Client: The target is shikimate kinase from Enterococcus faecalis.

Target sequence: MESIVLIGFMGAGKTTIGQSLANKLKMPHLDLDTALIEKIGRSIPDYFEKYGEAAFREQETQLLKELSKNTAVLSTGGGIVVGPENRSLLKSFQQVIYLHATPEELLKRITEDTENQRPLAIERSSKEIITLFESRKNFYEECAKMTIDTTNRSPEEIINEILQQLKE

Starting minibinder: RTLEEEYLYIVGLYEYYFDFFRFAKEQRKSGGATSEEVRYLRRGLLKYFTKFIDAFEELERRARANQ

The two are predicted to dock like this:
Amino acid sequence: MESIVLIGFMGAGKTTIGQSLANKLKMPHLDLDTALIEKIGRSIPDYFEKYGEAAFREQETQLLKELSKNTAVLSTGGGIVVGPENRSLLKSFQQVIYLHATPEELLKRITEDTENQRPLAIERSSKEIITLFESRKNFYEECAKMTIDTTNRSPEEIINEILQQLKE
Amino acid sequence: RTLEEEYLYIVGLYEYYFDFFRFAKEQRKSGGATSEEVRYLRRGLLKYFTKFIDAFEELERRARANQ
Repeated sequence: MESIVLIGFMGAGKTTIGQSLANKLKMPHLDLDTALIEKIGRSIPDYFEKYGEAAFREQETQLLKELSKNTAVLSTGGGIVVGPENRSLLKSFQQVIYLHATPEELLKRITEDTENQRPLAIERSSKEIITLFESRKNFYEECAKMTIDTTNRSPEEIINEILQQLKE
Repeated sequence: RTLEEEYLYIVGLYEYYFDFFRFAKEQRKSGGATSEEVRYLRRGLLKYFTKFIDAFEELERRARANQ
């Protein structure tokens, strides 16, 4: 089995599900952003500041190409689908799994991760986050060969559904 | 750099700080990240969250002004 790529909006659980899925399938788990840091030799924010977003996306595309030949479960950043070159490359993978949740569930997860923040400031951001989600939704759907709804489901339930659909 | 390009840059960083903060929190449970690393990533997350909100609102303001 070639690589399995997990895509989805921030907060969708890509790393947690990726680690558990890789364990069940007895495959390596790789986080693309962590691998990018090793490849580019500096933090992602430093790279963006020095060379810009377009240069970063080119590095991201090159790494995704290299990893397409491996047998691993790949967890990706939420912005992996923004560039058309990455979308074309993702469509060439044997398995790309979109971990979907409703915008409301994603907002809940995002706000819970910042619980040390003033709740009012985070609540004022719901429009912005929902708009970002909607701008990405069609890109995730375009790239995915399998879509898994994670809304109100345990990681175990999600993994079991993935394994069931992979049997096809 | 245009406002749209600036927005995409900010969103990119917000998303990466969000993912790295969550990942570092999970790694800390197993000793794979330090408390200092988690705090550093949290500060970046909050910085770029604020920048994301500001850039989004400016883009919306300009779009409405051009209608």

Consultant: All the structures and binding outcomes here are a computer model's predictions, not measurements.

Client: How does E15R/L46F compare with the start?

Consultant: It is far less likely to bind, by the model, so the start remains the template. On binder helix 1, Glu15 lies against target Met10 and forms a salt bridge with target Arg136; on helix 2, Leu46 touches target Gln117. The variant has no reliable pose. Repulsion between two arginines is a plausible cause, but the swaps cannot be separated.

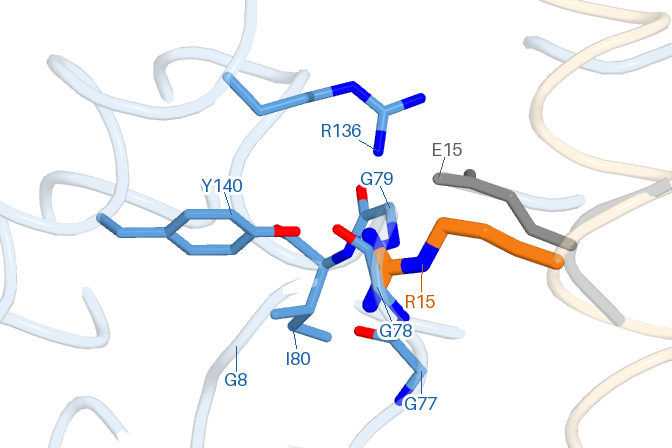
E15R laid onto the earlier pose near target Gly79 and Arg136, with the old side chain gray, the new one orange and target residues blue. Each close-up shows one of several predicted models, with close polar atoms joined by dashes; the discussion ignores those that don't recur across predictions.

Client: What about Y17E/E60R?

Consultant: That pair ranks far lower. In the template, Tyr17 on helix 1 rests on target Pro45, and Glu60 on helix 2 pairs with target Lys127. The model cannot place the variant with confidence. Losing a ring against proline may hurt, as may putting a positive charge beside lysine.

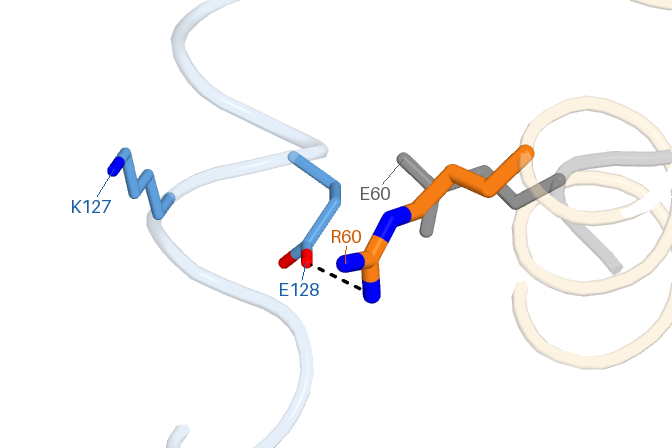
E60R beside target Lys127 and Glu128.

Client: And L8V/R64P?

Consultant: It is predicted to be strongly deleterious. Binder Leu8 only grazes target Glu53, and binder Arg64 has no consistent partner, so contacts explain little, and no dependable pose emerges. Proline could disrupt helix 2, while valine suits a helix less well than leucine.

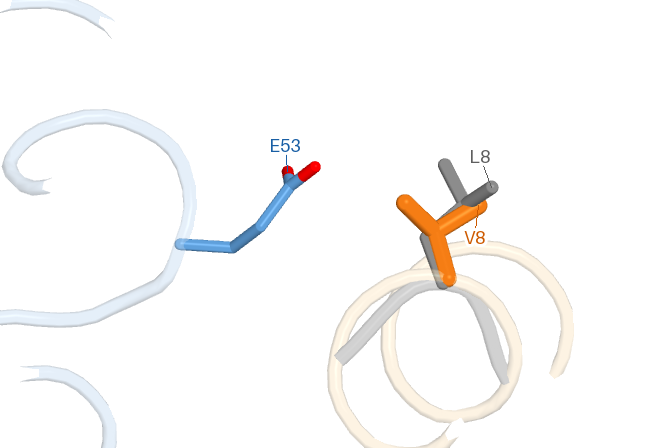
L8V laid onto the earlier pose, near target Glu53.

Client: How does Y9I/F21Y fare?

Consultant: It ranks far higher and becomes the template. On helix 1, Tyr9 touches target Phe48 and Glu49, whereas Ile9 meets target Phe48, Gly52 and Glu53. Either ring at binder position 21 lies against target Asp113. Elsewhere, binder Arg1 gains a hydrogen bond to the target's Glu49 backbone, and binder Leu8 and Asp19 settle against target Glu53 and Met10, respectively. The smaller isoleucine may let the helix seat better, though neither swap can take sole credit.

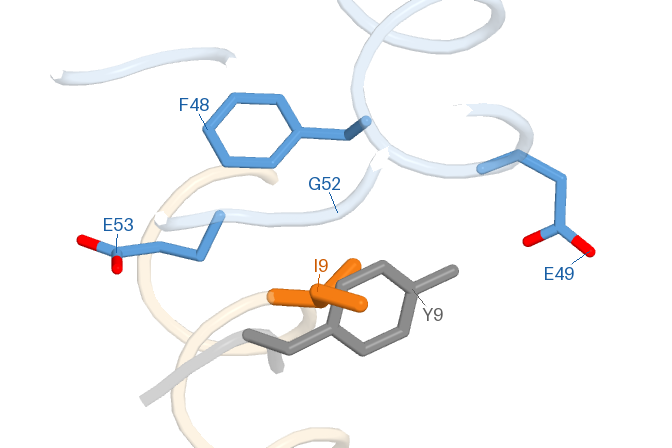
Y9I among target Phe48, Glu49, Gly52 and Glu53.

Client: What does F18Q/F52Y do to that template?

Consultant: The prediction is that it does great harm. Binder Phe18 nestles among target Met10, Gly11, Arg109 and Ile110, and binder Phe52 meets target Glu128 and Leu132. The variant docks differently: its Gln18 just brushes target Asp33 and Ile44, while its Tyr52 hydrogen bonds to target Asp31 and touches Asp33 and Thr34. Making both side chains more polar may undermine the packing that holds the template's pose.

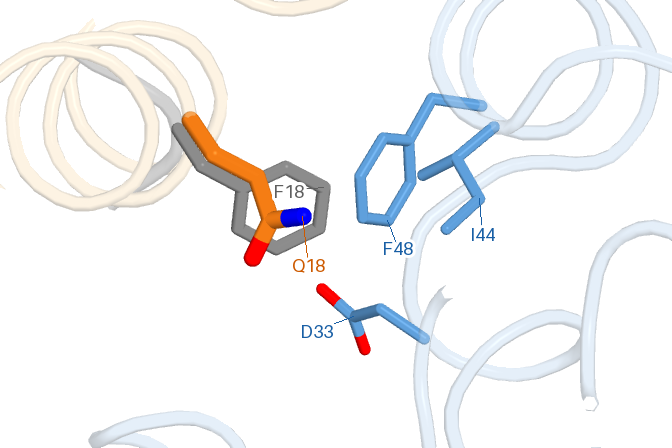
F18Q near target Asp33, Ile44 and Phe48, with the old binder laid onto the new pose.

Client: What happens with F18G/L46Y?

Consultant: Binding becomes much less likely, by the model. Glycine removes the binder's Phe18 ring from its niche by target Met10 and Ile110, and may loosen helix 1. Binder Leu46 has no lasting contact in this template, which makes position 18 the likelier cause. With paired swaps and no trustworthy pose, that remains an inference.

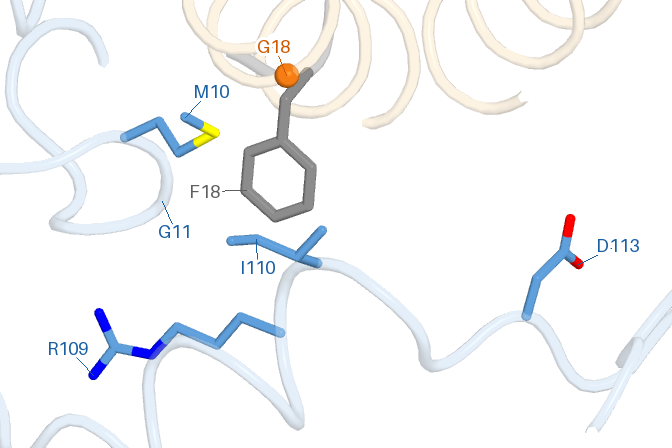
F18G with target Met10, Gly11, Arg109 and Ile110.

Client: And the neighboring swaps Y21H/R22S?

Consultant: Together they rank far below the template. Binder Tyr21 leans on target Asp113, and binder Arg22 hydrogen bonds to the backbone of target Arg109. Serine is probably too short to keep that bond, but the variant's placement is uncertain and histidine may contribute too.

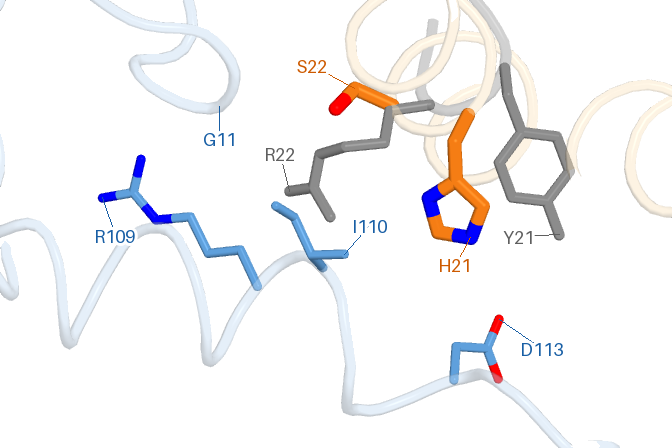
Y21H/R22S near target Arg109, Ile110 and Asp113.

Client: Suppose the pair is Y21H/F56A?

Consultant: On this template it is predicted to be very harmful. It shrinks the binder ring facing target Asp113 and removes the Phe56 ring on helix 2, which lies across target Glu128 and Thr131. Trimming both helices at once may cost too much packing here, although there is no reliable pose to show it.

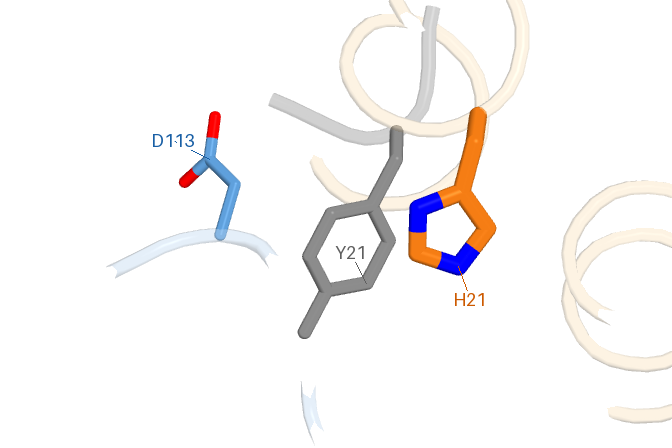
Y21H beside target Asp113.

Client: Where does L13V/Y21K land?

Consultant: Far lower in the ranking. Binder Leu13 covers target Pro45 and Phe48, a hydrophobic patch that the shorter valine might not reach. Lysine at binder position 21 could in principle pair with target Asp113, but gives up the ring. The model finds no convincing arrangement, and either swap could be responsible.

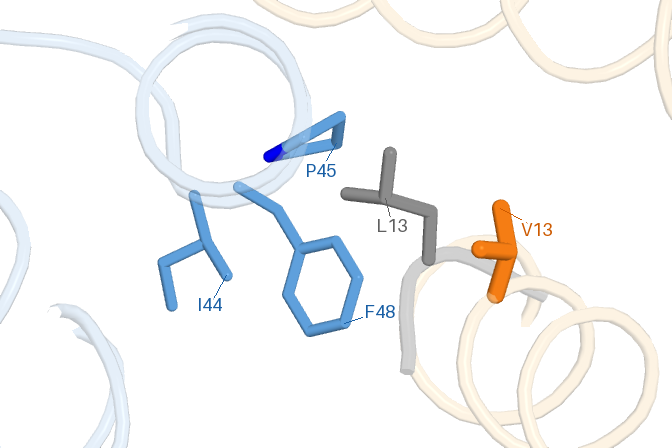
L13V near target Ile44, Pro45 and Phe48.

Client: What about R42S/F56N, both on helix 2?

Consultant: They are predicted to be neutral, and the template stays. Binder Arg42 only skims target Asn116, and serine is similarly peripheral. Binder Asn56 keeps contact with target Glu128 but not Thr131. That glutamate also loses its packing with binder Ile53 and its unfavorable closeness to binder Glu57, which may offset each other. The ring at position 56 appears dispensable here.

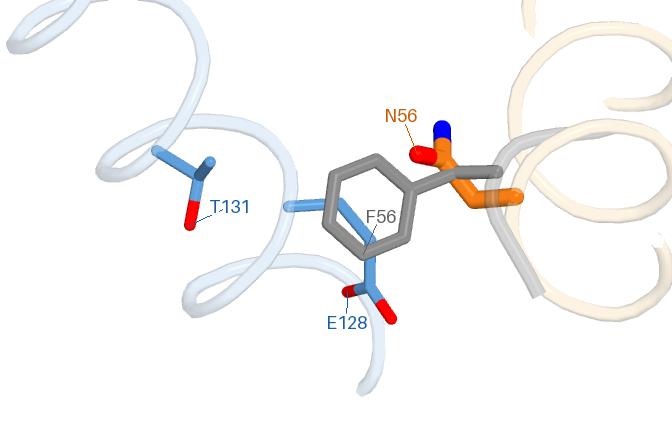
F56N beside target Glu128 and Thr131.

Client: How does the model treat Y16L/E57R?

Consultant: As far less likely to bind. Binder Tyr16 rests against target Ile44 and Pro45, while binder Glu57 sits near the like charge of target Glu128. Reversing that charge looks favorable on paper, so losing the tyrosine's broad surface may be the problem. Without a settled pose or a single swap, the cause stays open.

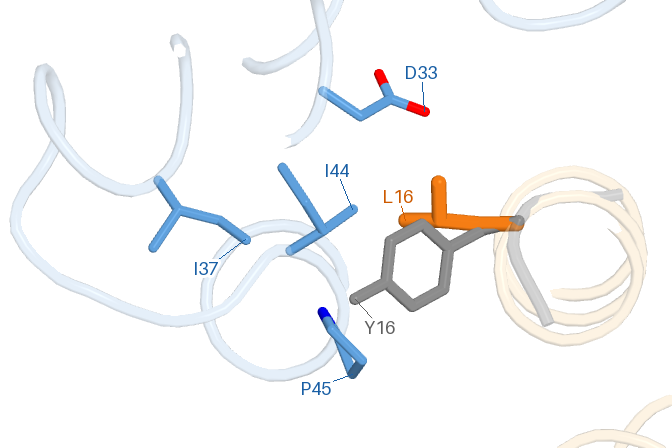
Y16L laid onto the earlier pose, near target Asp33, Ile37, Ile44 and Pro45.

Client: What does F20K do alone?

Consultant: It is predicted to be beneficial, and is carried forward. Phe20 on helix 1 presses a nonpolar ring against target Asp31 and Asp33. Lysine forms salt bridges with both and still lies along Asp33, so matching this acidic patch probably explains the gain. Binder Glu26 also picks up a hydrogen bond to target Thr16, and binder Arg42 reaches target Glu115.

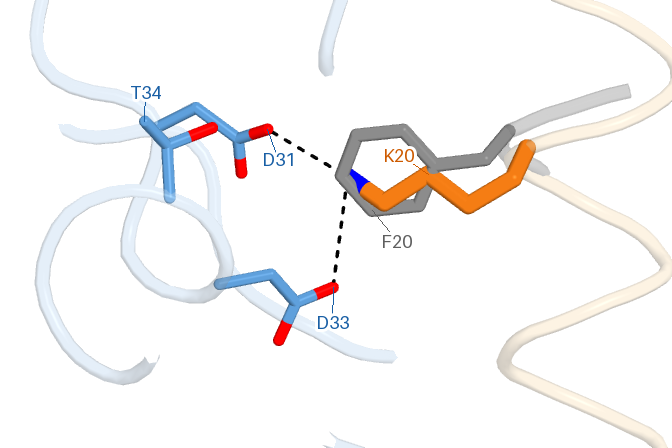
F20K with target Asp31, Asp33 and Thr34.

Client: And I53L?

Consultant: It ranks about level with the template and is not kept. Both side chains on helix 2 touch target Ser125 and Glu128. Leucine also reaches target Arg124, which gains salt bridges with binder Asp54 and Glu57. Meanwhile, binder Arg42 and Phe49 lose contact with target Glu115 and Ile122, respectively. New salt bridges need not bring a net predicted gain.

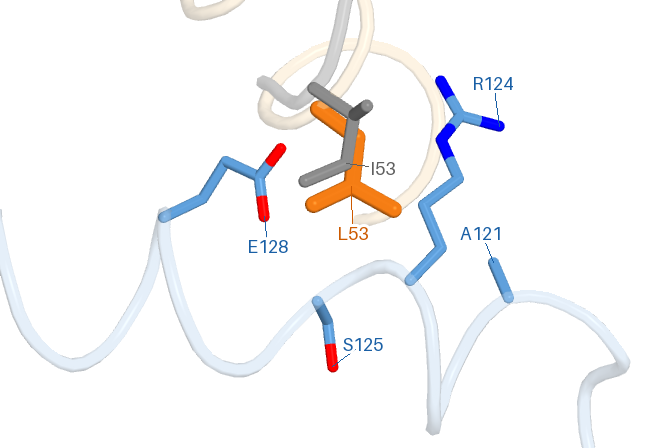
I53L among target Ala121, Arg124, Ser125 and Glu128.

Client: What comes of L8P/R42Y?

Consultant: The pair is predicted to be harmless, without displacing the template. Binder Pro8 touches target Glu53 as leucine does, and binder position 42 trades target Glu115 for Asn116. The bond from binder Glu26 to target Thr16 disappears. Proline may be tolerated because it sits fairly early in helix 1.

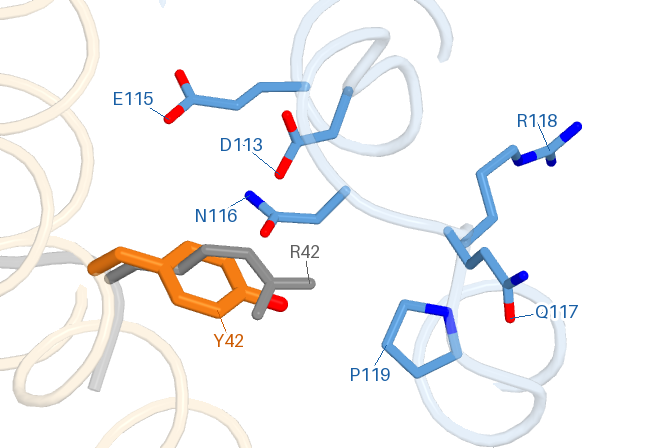
R42Y near target Glu115 and Asn116 and their loop neighbors.

Client: How does K20R compare?

Consultant: It is about equally likely to bind, by the model, so lysine stays. Binder Arg20 keeps the salt bridges to target Asp31 and Asp33 and adds a hydrogen bond to target Thr34, while contacts with target Thr16, Glu115 and Ile122 drop away elsewhere. Positive charge seems to matter more here than which residue supplies it.

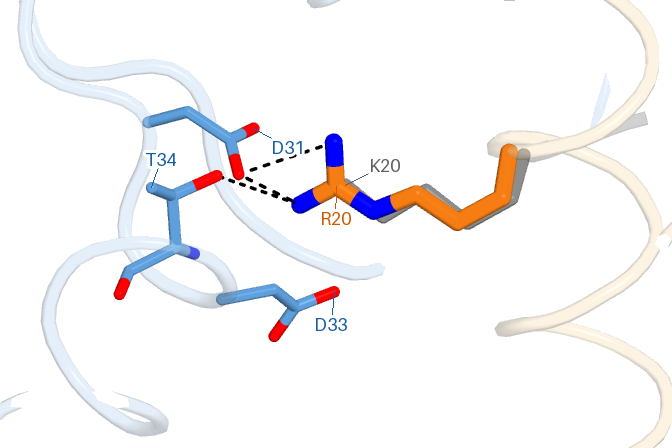
K20R with target Asp31, Asp33 and Thr34.

Client: What about Y14L/L45F?

Consultant: This variant ranks higher and takes over as the template. Leu14 on helix 1 keeps the tyrosine's contact with target Met10. On helix 2, Leu45 has no steady partner, but Phe45 reaches target Ile110. Binder Glu15, Tyr21 and Phe23 gain packing against target Gly78, Glu115 and Thr16, respectively, while the losses include the salt bridge from binder Lys25 to target Asp113. Fuller hydrophobic coverage may be the reason, but neither swap is tested alone.

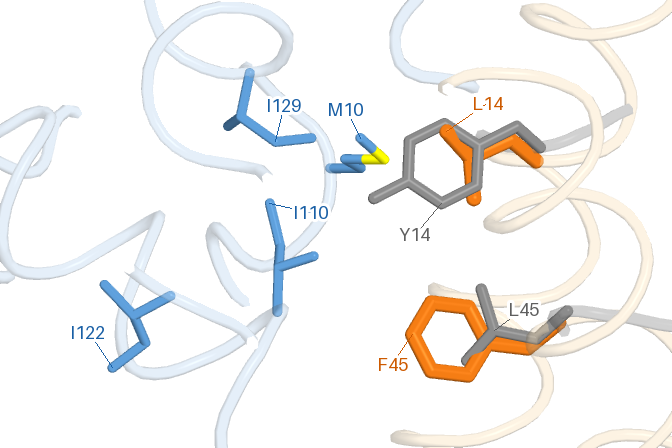
Y14L/L45F with target Met10, Ile110, Ile122 and Ile129.

Client: What does Y21H/F56A do on this template?

Consultant: Here it is predicted to be neutral, and is not adopted. Binder His21 hydrogen bonds to target Asp113, as Tyr21 now does, and binder Ala56 retains target Glu128 but not Thr131. Binder Arg22 and Lys25 gain salt bridges to target Asp113, while binder Arg28 and Arg42 lose theirs to that loop. The same pair ranks far lower on the earlier template, so the intervening swaps may give the interface enough support to absorb it.

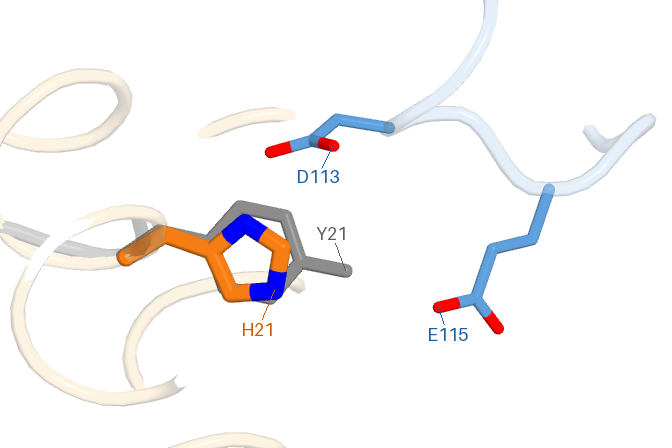
Y21H beside target Asp113 and Glu115.

Client: And D19V?

Consultant: That swap is predicted to be deleterious. Asp19 on helix 1 touches target Met10, hydrogen bonds to the backbone of target Gly11 and forms a salt bridge with target Lys14. Valine keeps only the methionine contact, and binder Lys20 loses its hold on target Asp33. A nonpolar side chain apparently cannot stand in for the carboxylate.

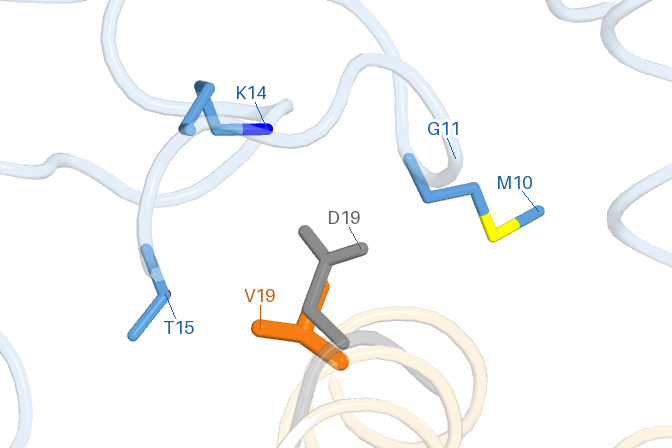
D19V among target Met10, Gly11, Lys14 and Thr15.

Client: How does E60W fare?

Consultant: Its rank is essentially unchanged, so the template stands. Glu60 on helix 2 forms a salt bridge with target Lys127, and tryptophan lies against that lysine instead. Packing may compensate for the charge pair, or this position may simply contribute little.

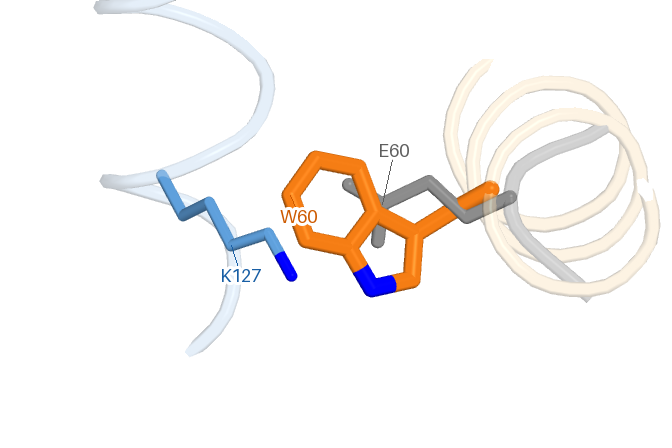
E60W beside target Lys127.

Client: Which design is best overall?

Consultant: The one carrying Y9I/Y14L/F20K/F21Y/L45F. It ranks far above the start, and its interface is confidently predicted.

Final sequence: RTLEEEYLIIVGLLEYYFDKYRFAKEQRKSGGATSEEVRYLRRGFLKYFTKFIDAFEELERRARANQ

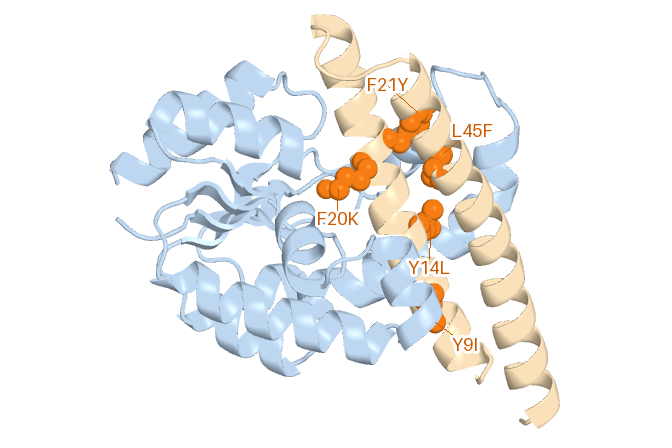
The final complex, with the target pale blue, the binder pale orange and side chains that differ from the start as orange spheres.

Client: So what does this target want from a binder?

Consultant: The predictions favor hydrophobic packing with well-matched charges alongside it. Binder Ile9, Leu13, Tyr16 and Tyr17 cover the target patch of Ile44, Pro45 and Phe48. Binder Leu14, Phe18 and Phe45 gather around target Met10 and Ile110, and binder Phe49 and Phe52 meet the target helix bearing Ile129. Support for these aliphatic and aromatic choices comes from modelled contacts and paired swaps, so their individual shares are uncertain.

The clearest predicted charge preferences are lysine or arginine at binder position 20, facing target Asp31 and Asp33, and aspartate at 19, facing target Lys14. Binder Glu15 against target Arg136 also looks worth keeping, as does a hydrogen-bonding ring at 21 near target Asp113. Binder positions 42, 53, 56 and 60 accept some changes, depending on the template and the accompanying swap.

The predictions argue against nonpolar residues at binder positions 19 and 20. More tentatively, they disfavor a positive charge at 15, smaller or more polar side chains at 13 and 16 through 18, and proline at 64.